The starting design is a helical minibinder of 64 residues, set against an MIA SH3 domain-containing protein.

Target: MEKHSANWTFLLVLCGFLPLAIQAGRHMPKLSDKKLCADSECSHPILIAKALQDYYPQDCRFIPIQQGQSVYVYAMLKDRGNLFWAGSVQGSYYGEQEARLGFFPSSVVEETHALMPAEVEVKTDKWDFYCY

Starting binder: GPGNMSDQEIKEEVERLARIVEEAGSEELFKKAARRIESIAKEAPNRPAAFQLFEAFVIRQAPQ

Predicted complex (target, then binder):
Amino acid sequence: MEKHSANWTFLLVLCGFLPLAIQAGRHMPKLSDKKLCADSECSHPILIAKALQDYYPQDCRFIPIQQGQSVYVYAMLKDRGNLFWAGSVQGSYYGEQEARLGFFPSSVVEETHALMPAEVEVKTDKWDFYCY
Amino acid sequence: GPGNMSDQEIKEEVERLARIVEEAGSEELFKKAARRIESIAKEAPNRPAAFQLFEAFVIRQAPQ
């Protein structure tokens, strides 16, 4: 009786080591200790805004915005939420593919819908400034 | 007014305000300086570049 084993493990080992984690994210320094949100989890949007102009950030904690895009806003930084907001772009412009949460100057957008007031002060943590 | 500032004058004003905020360190001064820079950026000849200066100012003034 002869037993032949298929030696498939050699092929899997070679393929298994190549493609992992080409891009790793990183935690970036915080921009603020505190943010204002609609709830303690910052899970409900505060408002919907429309972009008045393009914004081209140089730092990964910030998000690019194109004029005319809609933005859902979830947090406002400690300057009482008037200078920098955190949100995600909702639209057809996918340069990076998926809308992500990030910061942007509040003056490049115009509020179109008030949703829930930003009355809850929340301490920021390391995940608020994580960049992929 | 802010609409009359050149790109170089904007860079110099942002640096001046950054030094003032770093020296005094108060939240009130930060907010006043940030609103001034925001106002300048909204009326700048090159608005995208001016908003990058505003972004850099906020990063520079962030807590440790």

The binder's third helix supplies most of the interface, laying its side chains against target residues that include Tyr55, Phe62, Phe84 and Pro105. Its second helix reaches the target's Leu83 and Ser107, and its tail rests on the target loop from Lys30 to Ser32. Nothing here has been measured at the bench: the structures and all changes in binding are a model's predictions. Each round makes one or more swaps in the parent, the best design so far.

## Round 1: positions 27 and 47

Glutamate 27 goes to valine and arginine 47 to methionine. Glu27 has no steady partner, while Arg47 lies against the target's Gln53 and hydrogen bonds to it.

Predicted binding is much weaker, and the parent stays. The variant cannot be placed reliably on the target. Losing arginine's polar tip may matter, but the swaps are not separated here.

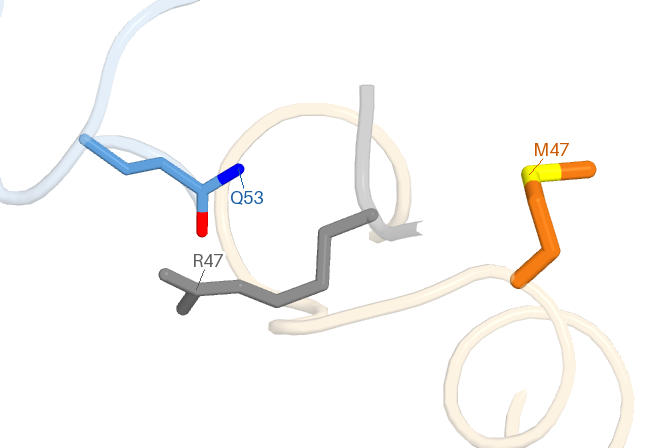
Arginine 47 to methionine near target Gln53, overlaid on the parent's pose, with the old side chain gray, the new one orange and target residues blue. Here and below, any dashes link polar atoms that lie close in one sampled model; the description keeps to bonds found in a majority of the models.

## Round 2: position 63

Proline 63, which rests on the target's Lys30, Leu31 and Ser32, changes to isoleucine.

Predicted affinity falls sharply, leaving no trustworthy pose, and the swap is dropped. Proline's ring restricts the backbone, so it may hold the tail in a shape that suits this target loop.

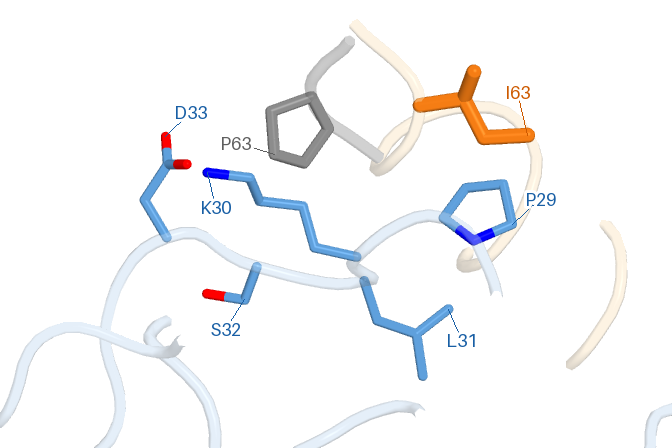
Proline 63 to isoleucine, overlaid on the parent's pose beside target Lys30, Leu31 and Ser32.

## Round 3: position 55

The swap is glutamate 55 to isoleucine. On the target, Glu55 touches Pro57 and Phe62 and hydrogen bonds to Tyr55 and the backbone of Gln58 and Asp59.

This is computed to be highly unfavorable, so glutamate remains. No clear binding arrangement emerges. A carboxylate is well suited to accepting hydrogen bonds from a loop's backbone, and isoleucine probably leaves those groups without a partner.

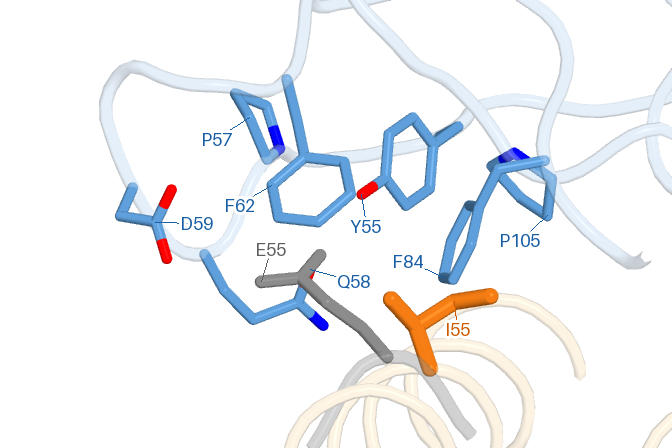
Glutamate 55 to isoleucine among target Tyr55, Pro57, Gln58, Asp59 and Phe62.

## Round 4: positions 31 and 58

Lysine 31 changes to glutamate and valine 58 to methionine. Lys31 only grazes the target's Asp79, and Val58 sits against its Phe84.

Computed binding goes up substantially, and this variant becomes the parent. Glu31 makes no lasting contact, whereas Met58 keeps Phe84 and also reaches the target's Leu31. A longer, flexible nonpolar chain plausibly bridges these hydrophobic residues better than valine does, though the charge reversal at binder position 31 may also contribute.

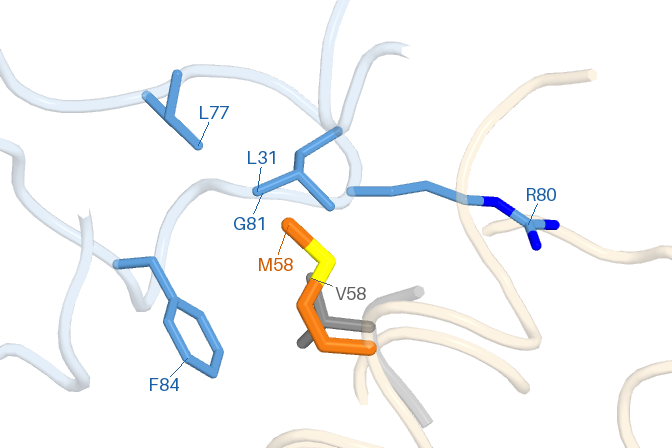
Valine 58 to methionine, with target Leu31, Leu77, Arg80 and Phe84.

## Round 5: position 38

Glutamate 38 goes to leucine. In the parent it contacts the target's Leu83 and Ser107, with a hydrogen bond to the serine.

The result is a far poorer predicted binder and is set aside. Leu38 touches the target's Pro105 instead, and the binder's Phe51 loses contact with target Gln53, Pro105 and Val108. The serine hydrogen bond may therefore help seat the neighboring helix as well.

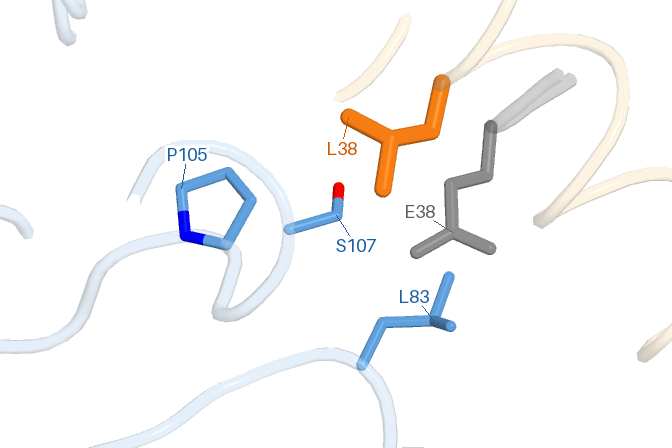
Glutamate 38 to leucine beside target Leu83, Pro105 and Ser107.

## Round 6: position 62

Alanine 62, a tail residue touching the target's Leu31, changes to methionine.

Predicted affinity falls steeply, and alanine is retained. Met62 contacts the target's Leu31 and Arg80, but the binder's Met58 and Pro63 both lose Leu31, and Pro63 also loses target Lys30. The larger side chain seems to win its place by displacing its neighbors.

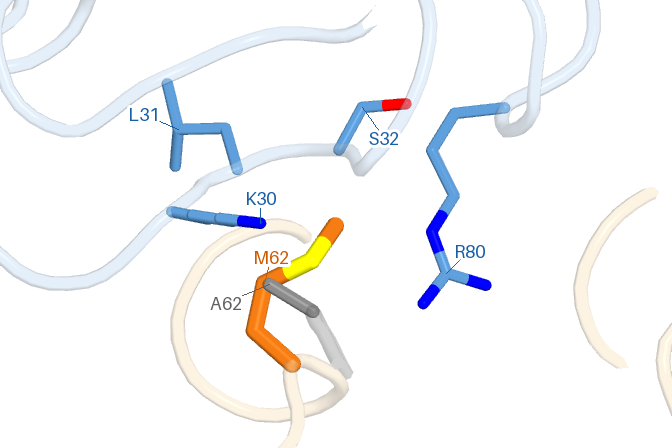
Alanine 62 to methionine near target Lys30, Leu31, Ser32 and Arg80.

## Round 7: positions 30 and 52

This round takes phenylalanine 30 to tryptophan and glutamine 52 to tyrosine. Phe30 leans on the target's Arg80. Gln52 hydrogen bonds to the backbone of target Tyr56 and lies against Gln58.

Computed binding goes down a long way, and neither swap is kept. The pose is too uncertain to read contacts from. Either larger side chain could be hard to accommodate, and tyrosine may give up the backbone hydrogen bond.

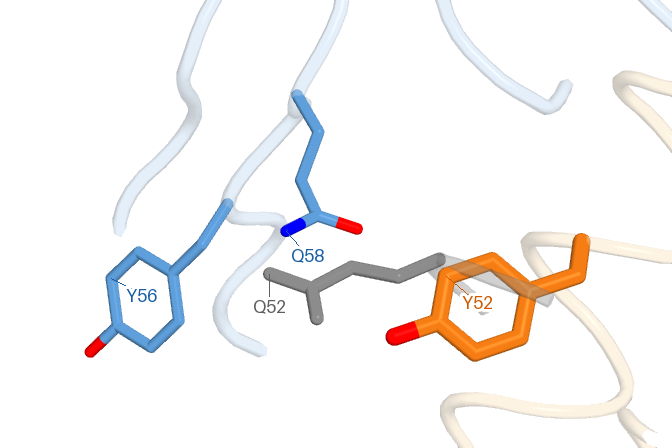
Glutamine 52 to tyrosine, overlaid on the parent's pose near target Tyr56 and Gln58.

## Round 8: position 52

Glutamine 52 changes to valine, replacing the side chain that meets the target's Tyr56 backbone and Gln58.

Predicted binding is far weaker, with no dependable placement, so the parent stands. Valine is short, lacks a hydrogen-bonding side chain and suits helices less well than glutamine, any of which could contribute.

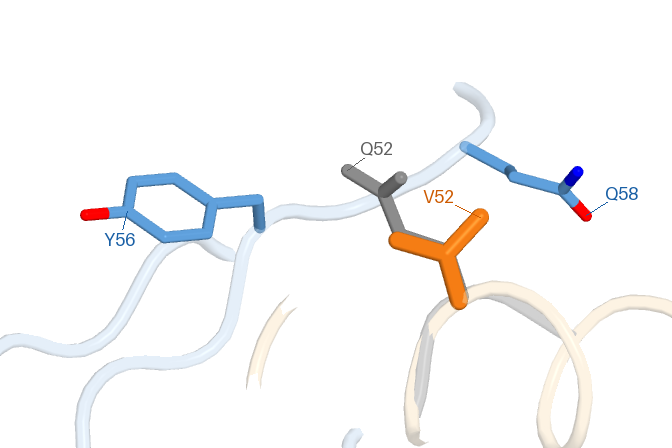
Glutamine 52 to valine beside target Tyr56 and Gln58.

## Round 9: position 51

The swap is phenylalanine 51 to tyrosine. The old ring nestles among the target's Gln53, Tyr55, Pro105 and Val108.

Predicted affinity rises, and Tyr51 is carried forward in the new parent. It keeps all those contacts and adds a hydrogen bond to the target's Ser107. The likely advantage is that the ring preserves the fit while its hydroxyl finds a polar partner at the edge of the patch.

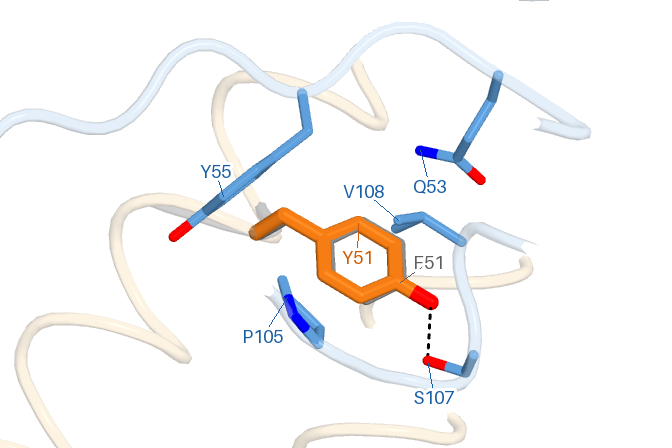
Phenylalanine 51 to tyrosine among target Gln53, Tyr55, Pro105, Ser107 and Val108.

## Round 10: positions 47 and 52

Arginine 47 goes to alanine and glutamine 52 to tyrosine. In this parent Arg47 rests on the target's Gln53, and Gln52 still engages the target's Tyr56 backbone and Gln58.

The pair is computed to be strongly unfavorable and is discarded. The binder finds no settled position. Both swaps alter polar side chains facing the same target loop, so either could be responsible.

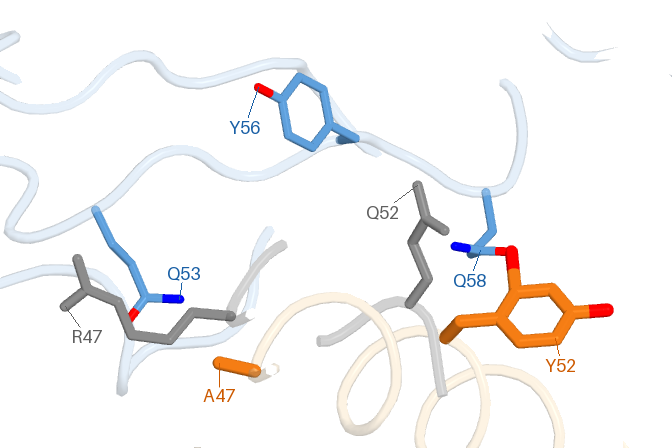
Glutamine 52 to tyrosine and arginine 47 to alanine, with target Gln53, Tyr56 and Gln58.

## Round 11: position 52

Glutamine 52 to tyrosine now comes alone, at the same contact with the target's Tyr56 backbone and Gln58.

This is a much poorer predicted binder, without a reliable pose, and Gln52 stays. Tyrosine alone could thus account for rounds 7 and 10, which say little about their other swaps. Since both small valine and large tyrosine fare badly, the site probably needs glutamine's particular reach and hydrogen-bonding amide.

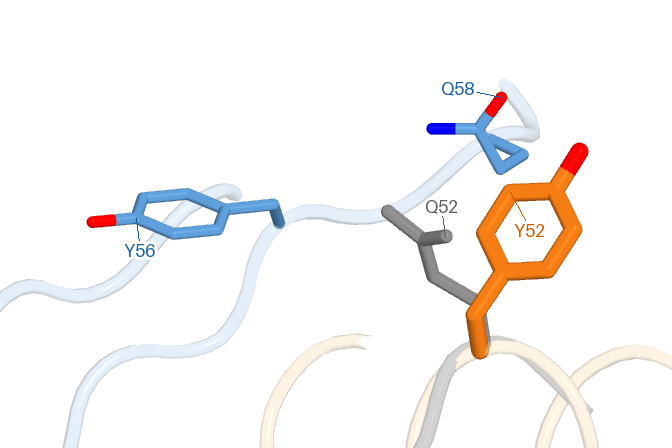
Glutamine 52 to tyrosine, superimposed on the parent's pose by target Tyr56 and Gln58.

## Round 12: positions 36 and 39

Arginine 36 changes to tyrosine and serine 39 to glutamate. Both lie in the second helix, and neither has a consistent target contact.

Computed binding goes down sharply, leaving the parent unchanged. The new residues make no steady contact either, so the contacts do not explain this result.

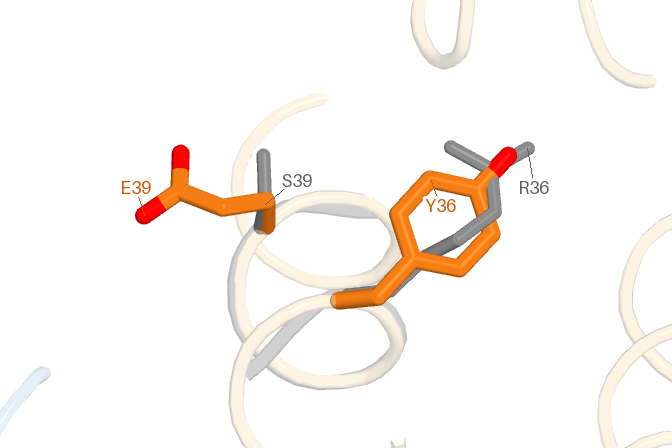
Arginine 36 to tyrosine and serine 39 to glutamate, with no target residue near enough to draw.

## Round 13: positions 55 and 59

Glutamate 55 goes to methionine and isoleucine 59 to valine. Glu55 hydrogen bonds to the target's Tyr55 and the backbone of Gln58 and Asp59, while Ile59 presses against target Asp59 and Phe62.

Predicted affinity falls a great deal, and both swaps are dropped. No convincing complex is modelled. As in round 3, a nonpolar residue probably cannot replace the carboxylate, although shortening Ile59 may add to the loss.

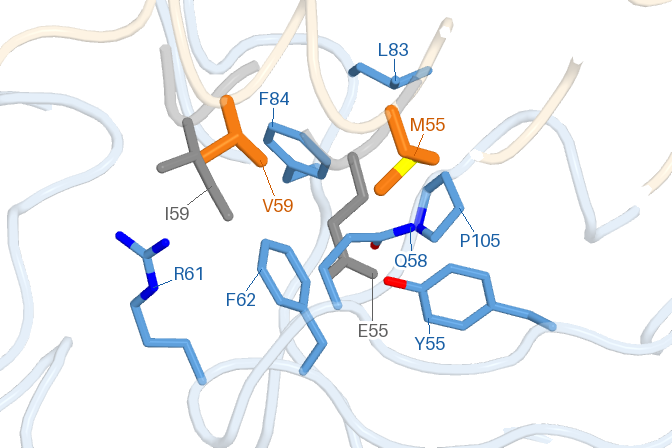
Glutamate 55 to methionine and isoleucine 59 to valine near target Tyr55, Gln58, Phe62 and Phe84.

## Round 14: position 47

Arginine 47, which lies against the target's Gln53, changes to leucine.

Predicted binding is much weaker and the placement becomes uncertain, so arginine is kept. This isolates a position previously changed only in pairs. Arginine's length or charge may matter, though its modest contact does not fully explain so large an effect.

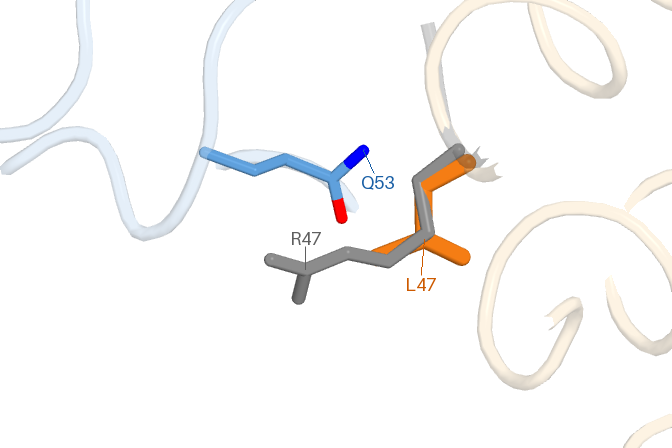
Arginine 47 to leucine beside target Gln53.

## Round 15: positions 48 and 51

The swaps are proline 48 to alanine and tyrosine 51 to leucine. Pro48 touches the target's Tyr56. Tyr51 contacts target Gln53, Tyr55, Pro105 and Val108 and hydrogen bonds to Ser107.

Computed binding goes down, and the parent is retained. Ala48 still meets Tyr56, but Leu51 keeps only Tyr55 and Val108, and the binder's Arg47 loses Gln53. New contacts from binder Met58 to target Arg80 and binder Pro63 to target Asp33 do not compensate. Losing the ring and hydroxyl is a plausible cause, though the proline swap may share in it.

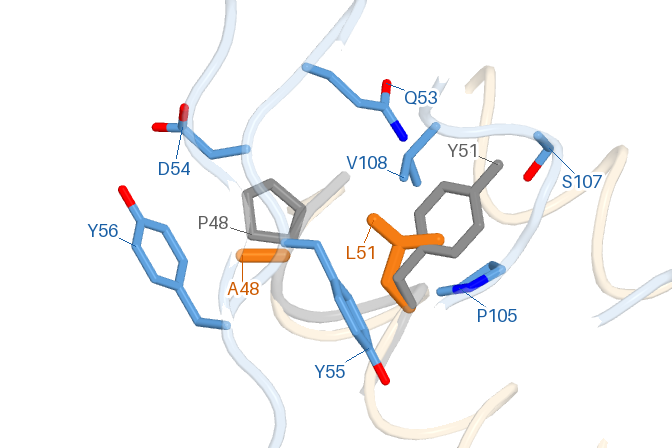
Tyrosine 51 to leucine and proline 48 to alanine among target Gln53, Tyr55, Tyr56, Pro105, Ser107 and Val108.

## Round 16: positions 34 and 35

Alanine 34 and arginine 35 both change to glutamate. Ala34 just brushes the target's Leu83, and Arg35 lies against it.

The combination is computed to be very unfavorable and is not kept. With no clear pose, one can only infer that adjacent negative charges suit this nonpolar leucine poorly, or that they repel the binder's own Glu31 and Glu38.

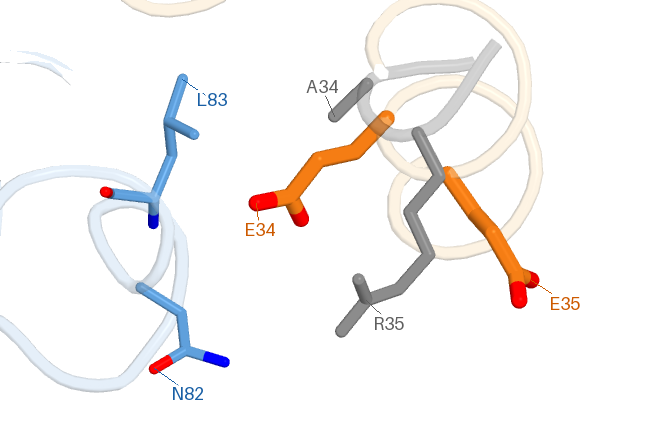
Alanine 34 to glutamate and arginine 35 to glutamate near target Asn82 and Leu83.

## Round 17: positions 34 and 59

Alanine 34 goes to methionine and isoleucine 59 to tryptophan. Ala34 sits at the fringe of the target's Leu83, and Ile59 contacts its Asp59 and Phe62.

The variant is a far poorer predicted binder, and the parent stays. Its position on the target is unresolved. Both swaps add bulk, and either might keep the helices from settling onto the surface.

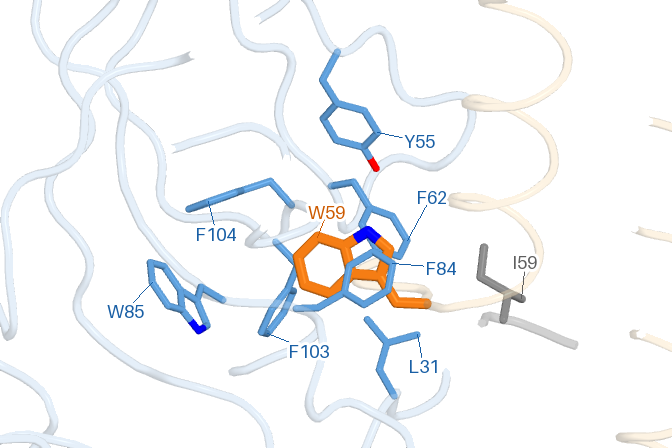
Isoleucine 59 to tryptophan, overlaid on the parent's pose near target Leu31, Tyr55, Phe62 and Phe84.

## What the predictions favor

The best design is the variant from round 9, a far better predicted binder than the start. It carries lysine 31 to glutamate, valine 58 to methionine and phenylalanine 51 to tyrosine, and its interface is modelled with confidence.

Its sequence: GPGNMSDQEIKEEVERLARIVEEAGSEELFEKAARRIESIAKEAPNRPAAYQLFEAFMIRQAPQ

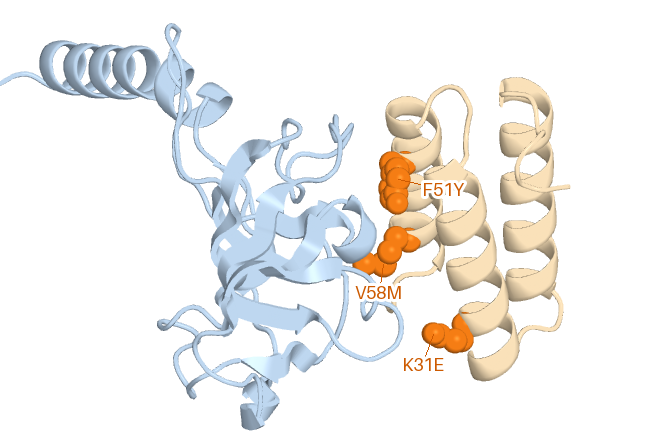
The whole complex, with the target pale blue, the binder pale orange and side chains that differ from the start as orange spheres.

The predictions favor a third helix that combines nonpolar packing with well-placed polar groups. At binder position 51 they prefer an aromatic ring with a hydroxyl that reaches target Ser107. Binder Phe54, never varied, covers target Leu83, Phe84 and Pro105, and binder Ile59 meets target Phe62. A flexible methionine at 58 spans target Leu31 and Phe84, though its predicted benefit is seen only together with binder Glu31.

The favored polar residues on the binder are glutamate at 55 and glutamine at 52 for the backbone of the target's Tyr56 to Asp59 loop, glutamate at 38 for its Ser107, and arginine at 47 beside its Gln53. In the binder's tail, a small Ala62 and a rigid Pro63 are preferred.

The predictions argue against replacing those polar side chains with hydrophobic ones, and against adding bulk that displaces neighboring contacts. With less certainty about which swap is responsible, they also disfavor paired acids at binder positions 34 and 35, larger residues at 34 and 59 together, and tyrosine at 36 with glutamate at 39, even though that pair lies outside the interface.